# Shaping a nanobody against a transposase zinc-ribbon protein

A helical surface that mixes charged, polar and oily side chains poses a chemical problem: a binder must cover the greasy parts while compensating each polar group it takes away from water. The surface here belongs to a transposase zinc-ribbon domain-containing protein from Bacteroidota, possibly one domain of it, and the binder is a nanobody. Every structure and binding effect below, however plausible, is computed rather than measured.

Target sequence: MKKFRDYYKFFSKEEICIRILKEIKEQQGIICKKCKNKTHYWKNDKKKFECKECNYRTSLKKGTIMENSNLPLQYWLSVIAYLSATGENVSALKLQKELGHKRYEPILRMVKKIRGMPETDIMKQKIVEYLKGMQLQELKNN

Starting nanobody: QVQLQESGGGLVQPGGSLRLSCAASGTTFRSITGGWYRQAPGKERELVASIVLSIRTKYAESVEGRFTISRDNVKNTLYLQMNSLKPEDTAMYYCRDVWTDSWGQGTQVTVSS

Folding the sequences together gives this model.
Amino acid sequence: MKKFRDYYKFFSKEEICIRILKEIKEQQGIICKKCKNKTHYWKNDKKKFECKECNYRTSLKKGTIMENSNLPLQYWLSVIAYLSATGENVSALKLQKELGHKRYEPILRMVKKIRGMPETDIMKQKIVEYLKGMQLQELKNN
Amino acid sequence: QVQLQESGGGLVQPGGSLRLSCAASGTTFRSITGGWYRQAPGKERELVASIVLSIRTKYAESVEGRFTISRDNVKNTLYLQMNSLKPEDTAMYYCRDVWTDSWGQGTQVTVSS
Repeated sequence: MKKFRDYYKFFSKEEICIRILKEIKEQQGIICKKCKNKTHYWKNDKKKFECKECNYRTSLKKGTIMENSNLPLQYWLSVIAYLSATGENVSALKLQKELGHKRYEPILRMVKKIRGMPETDIMKQKIVEYLKGMQLQELKNN
Repeated sequence: QVQLQESGGGLVQPGGSLRLSCAASGTTFRSITGGWYRQAPGKERELVASIVLSIRTKYAESVEGRFTISRDNVKNTLYLQMNSLKPEDTAMYYCRDVWTDSWGQGTQVTVSS
């Protein structure tokens, strides 16, 4: 996978994007904002974590660079994966065109937030790890 | 750098079971995304089972239904549960970490009467 379009298609299923984020959040650990308890149920119908102590619900995007964004998860994951795996320095304008998104400003904000992620960022690492693992499962005798 | 250590191999009779473990250590250990490979004498190393972020598993056709790969995220350990073992499963078993492209030294599994 070398072109951005390949990464975009790779994350085309929203269910997969949700599962990746759920796994990341579970590995990081979830601390309830309301009561600070660390144990949660996954509410699949709501796509949220529910605190076992006080029932406060935490979204997948809470506490991430995606918080308060209405952009699809596919955009976020594909751009993170592309930039992290290839090291390409591509303009927000080119990515807007590749994504087919009408408004420039949301894409610029997304790209700036992603570029601000350190190389040690757990979300970045897990997304790249997922990509590498899936590619290896397609090859025989790796 | 990551160091991988397999354990749990040994000599078992046909039909027996073993559970292999792969522990990772080092300065940058995160999660094991990779799998188990095996190499019998005079044969090429082959993929036995792989797992991606505890999300998706894949098995070689020869072990499907008998082997189960899993992870423990708290212990940072990759497991291979091997049931209904056959003499054909005799091999050196290696774990691999995809993130660092690291291999362990292997653990011998021998299935014989």

Numbering runs sequentially along each chain, not by an antibody scheme. Each round changes the incumbent, the best design so far. Changed residues always belong to the binder, and the residues they contact belong to the target.

## Round 1: Trp99Phe

Q: Trp99, in the binder's CDR3 loop, rests against the target's Gln125, Val128 and Glu129. Does Trp99Phe leave predicted affinity intact?

A: No, predicted affinity actually increases, and this design becomes the incumbent. Phe99 keeps Val128 and Glu129, leaves Gln125, and hydrogen-bonds through its backbone to Lys132. Elsewhere, binder Arg56 reaches Gln137 and binder Arg71 forms a salt bridge with Glu23, while binder Thr33 loses its backbone bond to Glu129. The smaller ring may let the loop settle more comfortably.

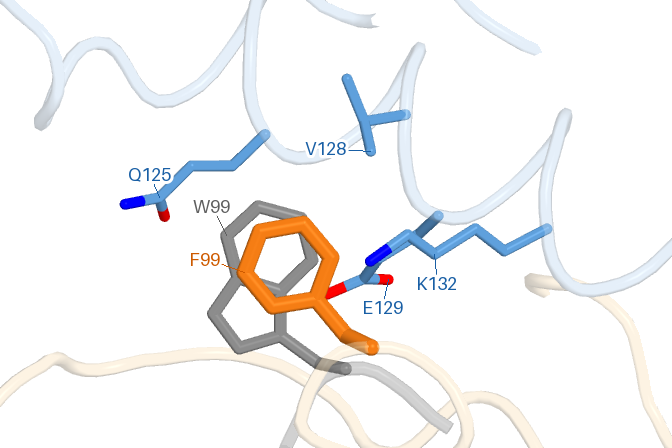
Trp99Phe, old side chain in gray and new in orange, with target Gln125, Val128, Glu129 and Lys132 in blue. Here and below, any dashes link polar atoms that lie close in one sampled model; the text follows the consensus of the predictions, so the two can differ.

## Round 2: Ile55Gln

Q: Ile55, in CDR2, lies against Arg19, Ile20 and Tyr130, and its backbone hydrogen-bonds to Arg19. How does Ile55Gln affect the computed favourability of binding?

A: It goes down sharply, and no reliable complex emerges. A polar amide is probably a poor partner for the oily surfaces of Ile20 and Tyr130.

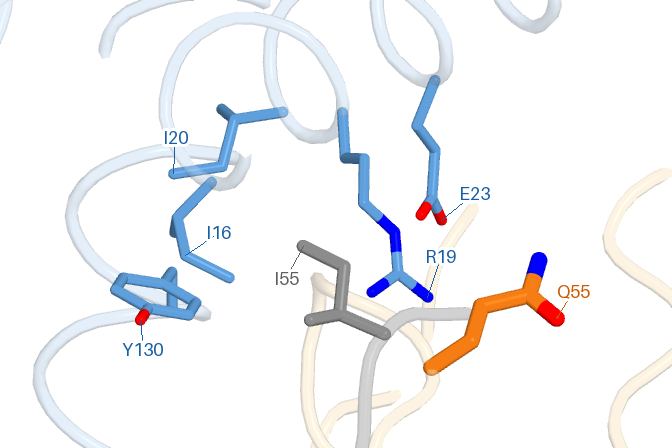
Ile55Gln, overlaid on the incumbent's pose, beside target Arg19, Ile20 and Tyr130.

## Round 3: Ile55Ala

Q: True or false: Ile55Ala, trimming that same contact with Arg19, Ile20 and Tyr130 to a methyl group, would boost predicted affinity.

A: False; predicted affinity falls steeply, and the binder's placement is uncertain. Alanine is nonpolar but short. Together with the glutamine result, this suggests the position needs both bulk and hydrophobicity.

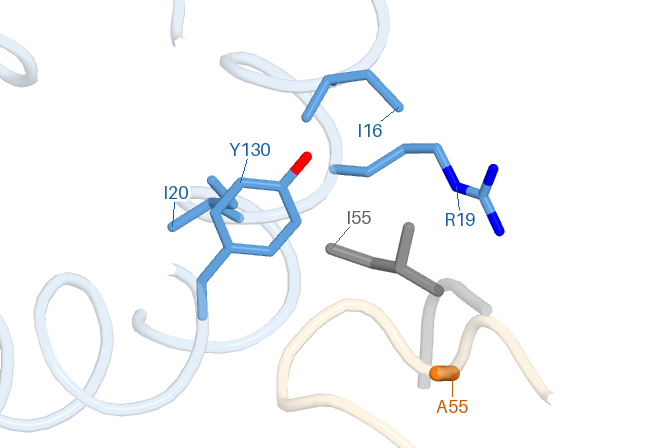
Ile55Ala, overlaid on the incumbent's pose, near target Ile16, Arg19, Ile20 and Tyr130.

## Round 4: Val52Ser

Q: Val52, in CDR2, nestles among Tyr130, Gly133, Met134 and Gln137. Would the binder be expected to bind better or worse after Val52Ser?

A: Much worse, apparently, with no trustworthy pose. Glycine's lack of a side chain leaves a hollow on the target helix, which valine probably fills better than a small, polar serine.

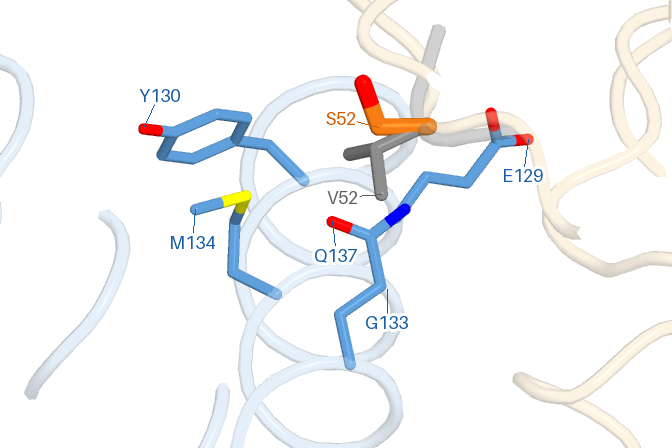
Val52Ser, overlaid on the incumbent's pose, by target Tyr130, Gly133, Met134 and Gln137.

## Round 5: Val52Tyr and Phe99Trp

Q: Val52 sits over Gly133 and its neighbours, while Phe99 contacts Val128, Glu129 and Lys132. Do Val52Tyr and Phe99Trp leave modelled affinity intact?

A: No, modelled affinity drops a long way, and the complex cannot be placed with confidence. Apart from Tyr52, this is the starting design, which does have a defined interface. That points to tyrosine, probably too large for the hollow.

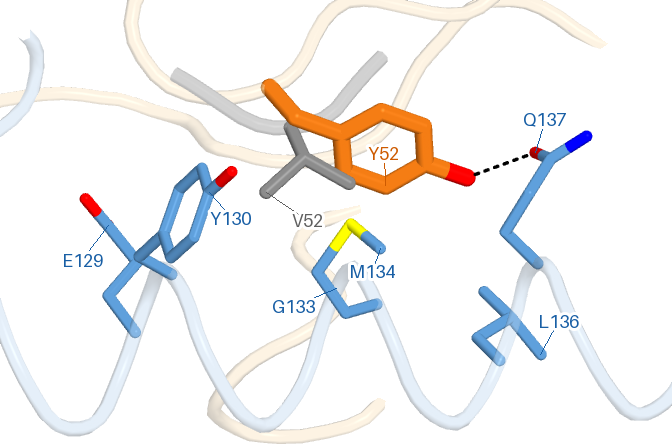
Val52Tyr with target Tyr130, Gly133, Met134 and Gln137.

## Round 6: Leu53Tyr and Arg96Thr

Q: Leu53, in CDR2, touches Glu23, Glu129 and Tyr130, and Arg96, in CDR3, only grazes Leu136. How do Leu53Tyr and Arg96Thr affect the predicted favourability of binding?

A: It goes down greatly, leaving no dependable pose. The tyrosine hydroxyl may be awkward to bury, or arginine may help support CDR3; the pairing prevents assigning blame.

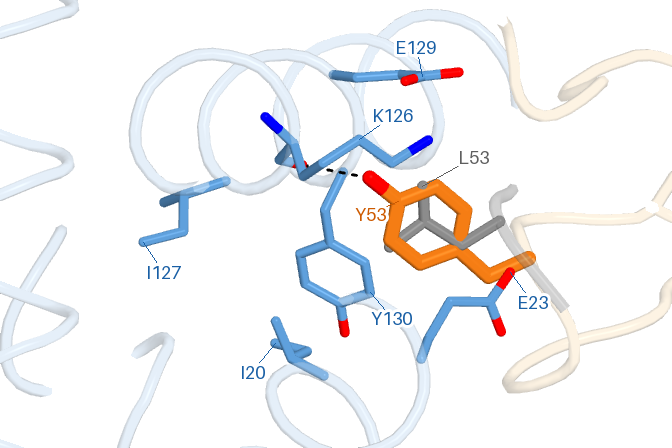
Leu53Tyr among target Ile20, Glu23, Lys126, Glu129 and Tyr130.

## Round 7: Phe29Tyr and Lys58Leu

Q: Phe29, in CDR1, leans on Gln27, and Lys58, in CDR2, on Gln137 and Asn141. True or false: Phe29Tyr with Lys58Leu would boost predicted affinity.

A: True, predicted affinity goes up, and both changes enter the incumbent. Tyr29 now touches Gln125 and hydrogen-bonds to it, while Leu58 lies along Gln137 and Lys140. The added hydroxyl could help, as could removing a positive charge near Lys140, but neither change is tested alone.

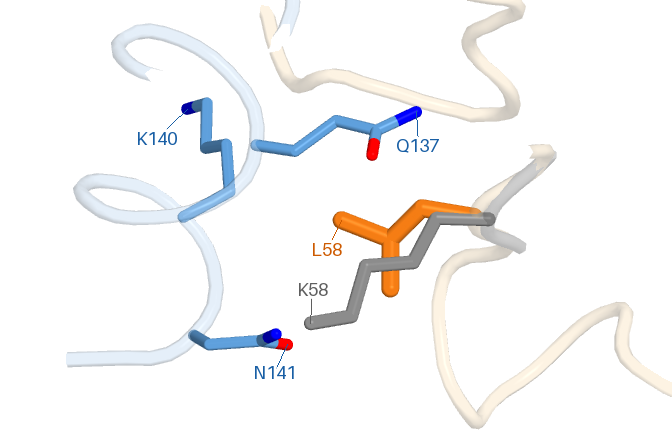
Lys58Leu beside target Gln137, Lys140 and Asn141.

## Round 8: Thr33Val

Q: Thr33, in CDR1, sits against Glu129 and hydrogen-bonds to it. Would modelled binding be better or worse after Thr33Val?

A: Worse in the model. Val33 still touches Glu129, but the hydrogen bond is gone, as is binder Arg71's salt bridge with Glu23, and CDR3 contacts shift. Valine has nearly threonine's shape, so the likely cost is leaving a carboxylate without its hydroxyl partner.

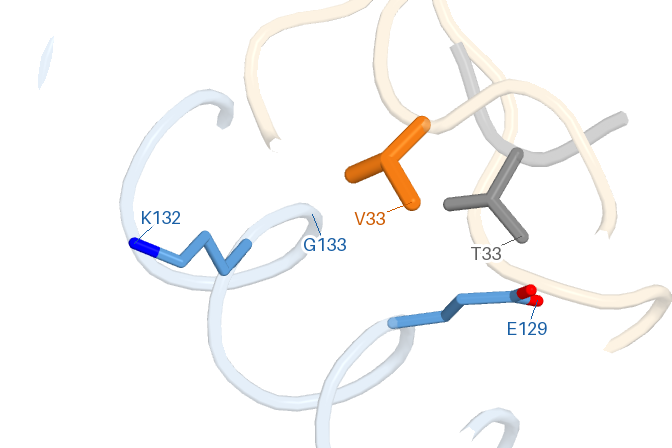
Thr33Val with target Glu129, Lys132 and Gly133.

## Round 9: Ser50Asn and Val98Pro

Q: Ser50, in CDR2, hydrogen-bonds to Gln137 through both backbone and side chain. Val98, in CDR3, meets Lys132 and Leu136. Do Ser50Asn and Val98Pro leave predicted affinity intact?

A: No, predicted affinity drops heavily, and the binding arrangement becomes uncertain. Asparagine may be too long for serine's bonding geometry, and proline may distort CDR3. Either or both could be responsible.

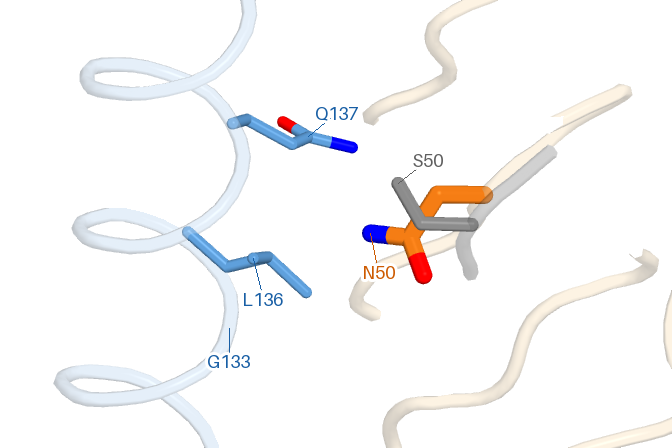
Ser50Asn near target Gly133, Leu136 and Gln137.

## Round 10: Ser31Arg and Leu53Phe

Q: Ser31, in CDR1, hydrogen-bonds to Lys126, and Leu53 touches Glu23, Glu129 and Tyr130. How do Ser31Arg and Leu53Phe affect the computed favourability of binding?

A: It goes up, making this the incumbent. Arg31 only brushes Lys126 and Glu129, whereas Phe53 spans Ile20, Glu23, Lys126 and Tyr130. In the binder, Tyr29 gains a hydrogen bond to Glu129 and Arg30 a backbone bond to Lys126, while Ile55 loses its backbone bond to Arg19. The ring may fill the space between the helices, though this round cannot separate the changes.

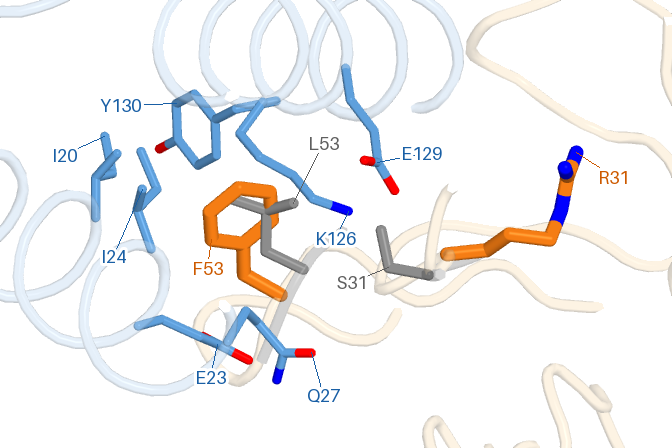
Leu53Phe and Ser31Arg with target Ile20, Glu23, Lys126, Glu129 and Tyr130.

## Round 11: Arg31Ser

Q: Arg31 makes only glancing contact with Lys126 and Glu129. True or false: Arg31Ser would boost predicted affinity.

A: True, predicted affinity rises, and serine returns to the incumbent. Ser31 is just as marginal, so its own contacts do not explain the gain. Binder Tyr29 adds a hydrogen bond to Gln125's backbone and Phe53 reaches Glu129, although binder Ile32 withdraws from Glu23 and Lys126. Only Leu53Phe now distinguishes this design from that of round 7, so phenylalanine earns the credit for the advance over it.

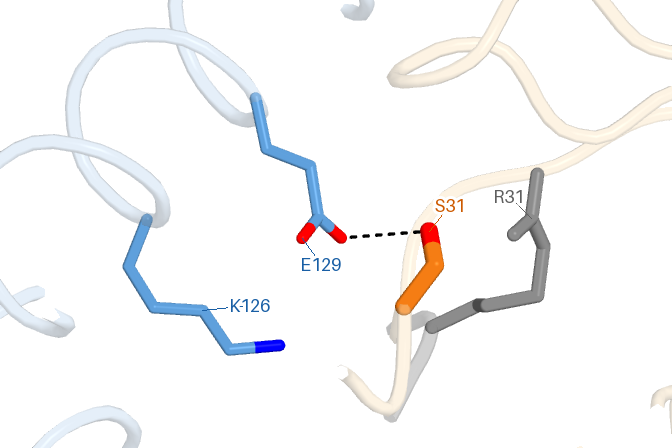
Arg31Ser beside target Lys126 and Glu129.

## Round 12: Ser31Ala and Ser54Phe

Q: Ser31 skims Lys126 and Glu129. Ser54, in CDR2, hydrogen-bonds through its backbone to Arg19 and Glu23, and through its hydroxyl to Glu23. Is binding expected to be better or worse after Ser31Ala and Ser54Phe?

A: Far worse, apparently, with no credible pose. Phenylalanine would put a bulky ring where a hydroxyl serves Glu23, a plausible cause, though alanine's share is unknown.

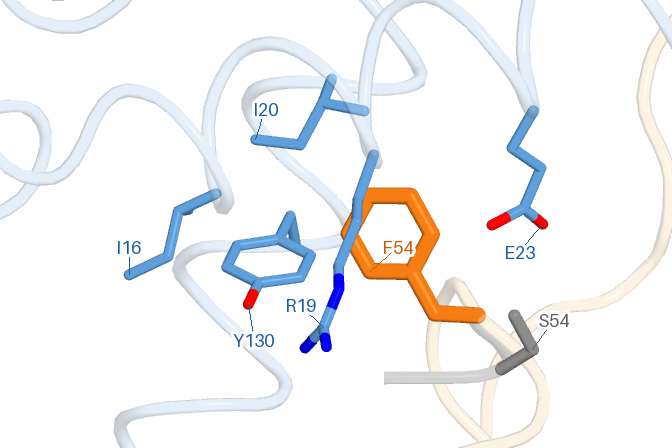
Ser54Phe near target Ile16, Arg19, Ile20 and Glu23.

## Round 13: Arg56Tyr

Q: Arg56, in CDR2, lies across Met134 and Gln137 and hydrogen-bonds to the latter. Does Arg56Tyr leave predicted affinity intact?

A: Yes, predicted affinity is about the same, and the incumbent keeps arginine. Tyr56 covers Tyr130 and Met134 but gives up Gln137, while binder Ile55 loses touch with Tyr130. The gains and losses seem to cancel.

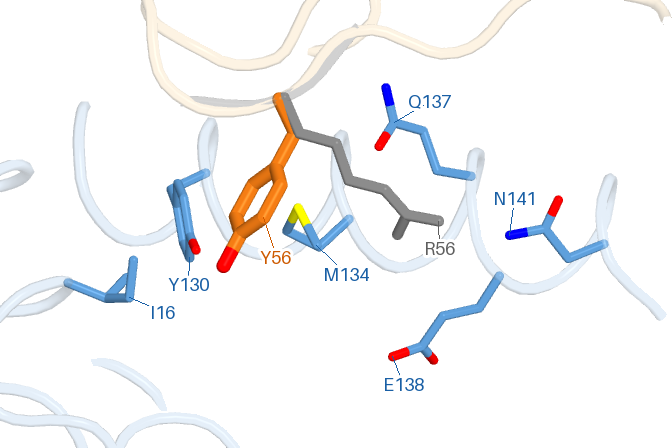
Arg56Tyr with target Tyr130, Met134 and Gln137.

## Round 14: Phe99Leu

Q: Phe99 now covers Gln125, Val128 and Glu129, with a backbone bond to Lys132. How does Phe99Leu affect the modelled favourability of binding?

A: It goes down substantially. Leu99 keeps Glu129 and the backbone bond but misses Gln125 and Val128, and binder Tyr29 loses its bond to Gln125's backbone. Leucine probably lacks the reach and flat face that let phenylalanine cover this patch, which tryptophan may in turn overfill.

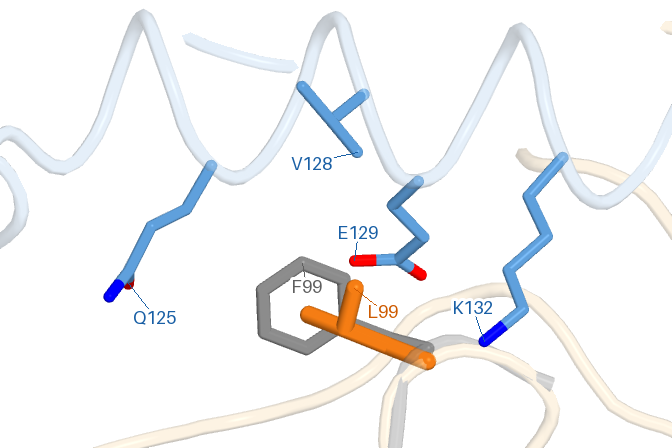
Phe99Leu beside target Gln125, Val128, Glu129 and Lys132.

## Round 15: Val52Met and Phe99Tyr

Q: Val52 occupies the hollow at Gly133, and Phe99 covers the patch around Val128. True or false: Val52Met with Phe99Tyr would boost predicted affinity.

A: False; predicted affinity plunges, and no convincing complex forms. An overlong methionine would fit the pattern of serine and tyrosine, which also suggest a narrow size tolerance at position 52. However, the new hydroxyl at 99 could contribute.

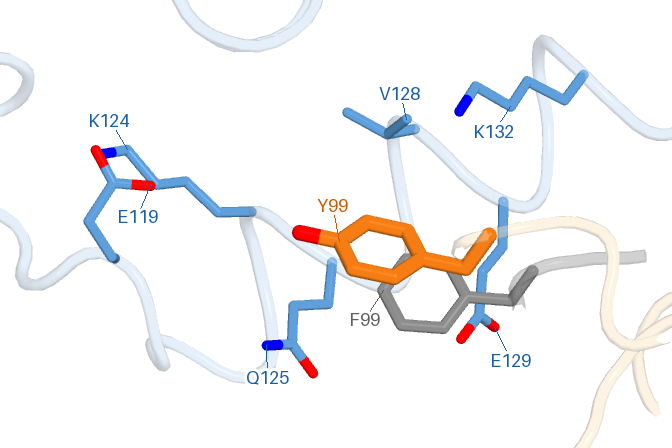
Phe99Tyr with target Gln125, Val128, Glu129 and Lys132.

## Round 16: Ile51Thr and Arg96Tyr

Q: Ile51, in CDR2, scarcely reaches Gln137, and Arg96 scarcely reaches Leu136. Would predicted binding be better or worse after Ile51Thr and Arg96Tyr?

A: Worse, by the prediction. Thr51 stays marginal and Tyr96 settles against Leu136, but binder Tyr29 loses its packing with Gln125 and Lys126 and its bond to Gln125's backbone. Either change might shift the loops, costing more than the new contact brings.

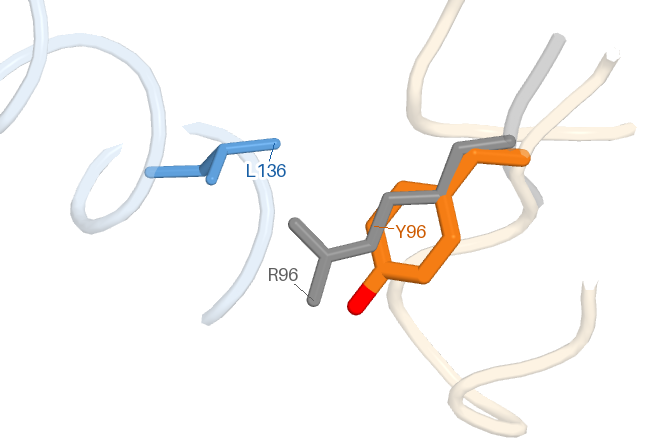
Arg96Tyr next to target Leu136.

## Round 17: Ser50Asp

Q: Ser50 holds Gln137 through backbone and side-chain hydrogen bonds. Does Ser50Asp leave computed affinity intact?

A: No, computed affinity drops sharply. Asp50 forms a salt bridge with Lys140 but abandons Gln137. Binder Tyr37, Phe53 and Asn73 gain contacts, while Tyr29 and Phe99 loosen their hold on Gln125. The salt bridge probably cannot repay the lost bonds and the cost of stripping water from a charge. Asparagine's result, though confounded, also fits a preference for serine's short reach.

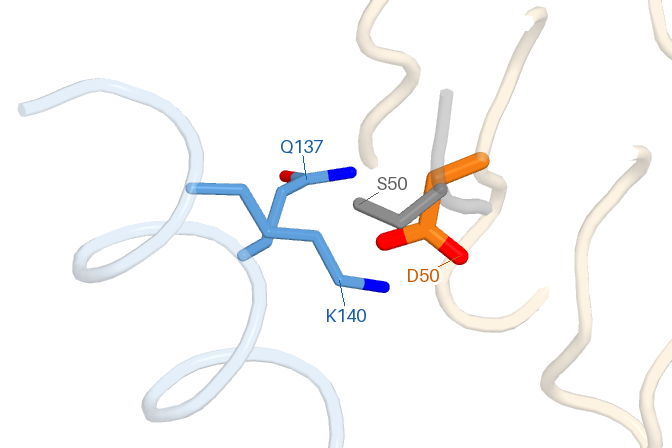
Ser50Asp with target Gln137 and Lys140.

## What this target wants

The best design comes from round 11 and carries Phe29Tyr, Leu53Phe, Lys58Leu and Trp99Phe. Its interface is confidently modelled, and it is predicted to bind far better than the starting nanobody.

Final nanobody: QVQLQESGGGLVQPGGSLRLSCAASGTTYRSITGGWYRQAPGKERELVASIVFSIRTLYAESVEGRFTISRDNVKNTLYLQMNSLKPEDTAMYYCRDVFTDSWGQGTQVTVSS

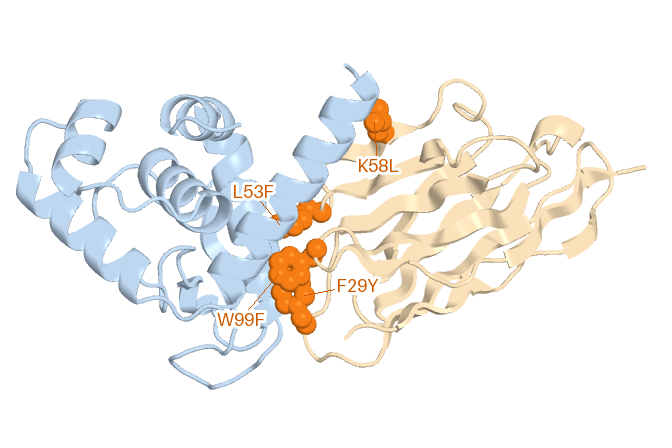
The final complex, with the target in pale blue, the binder in pale orange and side chains that differ from the start as orange spheres.

The predictions favour closely fitted nonpolar side chains at the centre: binder Val52 over target Gly133, Phe53 between target Ile20 and Tyr130, and Ile55 alongside. In CDR3, phenylalanine at 99 covers target Val128 and is preferred to tryptophan or leucine.

Around this core, they favour small hydroxyl groups: binder Thr33 for target Glu129, Ser50 for target Gln137 and, less certainly, Ser54 for target Glu23. Binder Tyr29 and Leu58 are favoured as a pair, serine is preferred to arginine at 31, and position 56 accepts arginine or tyrosine.

They discourage shrinking Ile55 or making it polar, moving far from valine's size at 52, removing the hydroxyl at 33, and trading Ser50's hydrogen bonds for a salt bridge.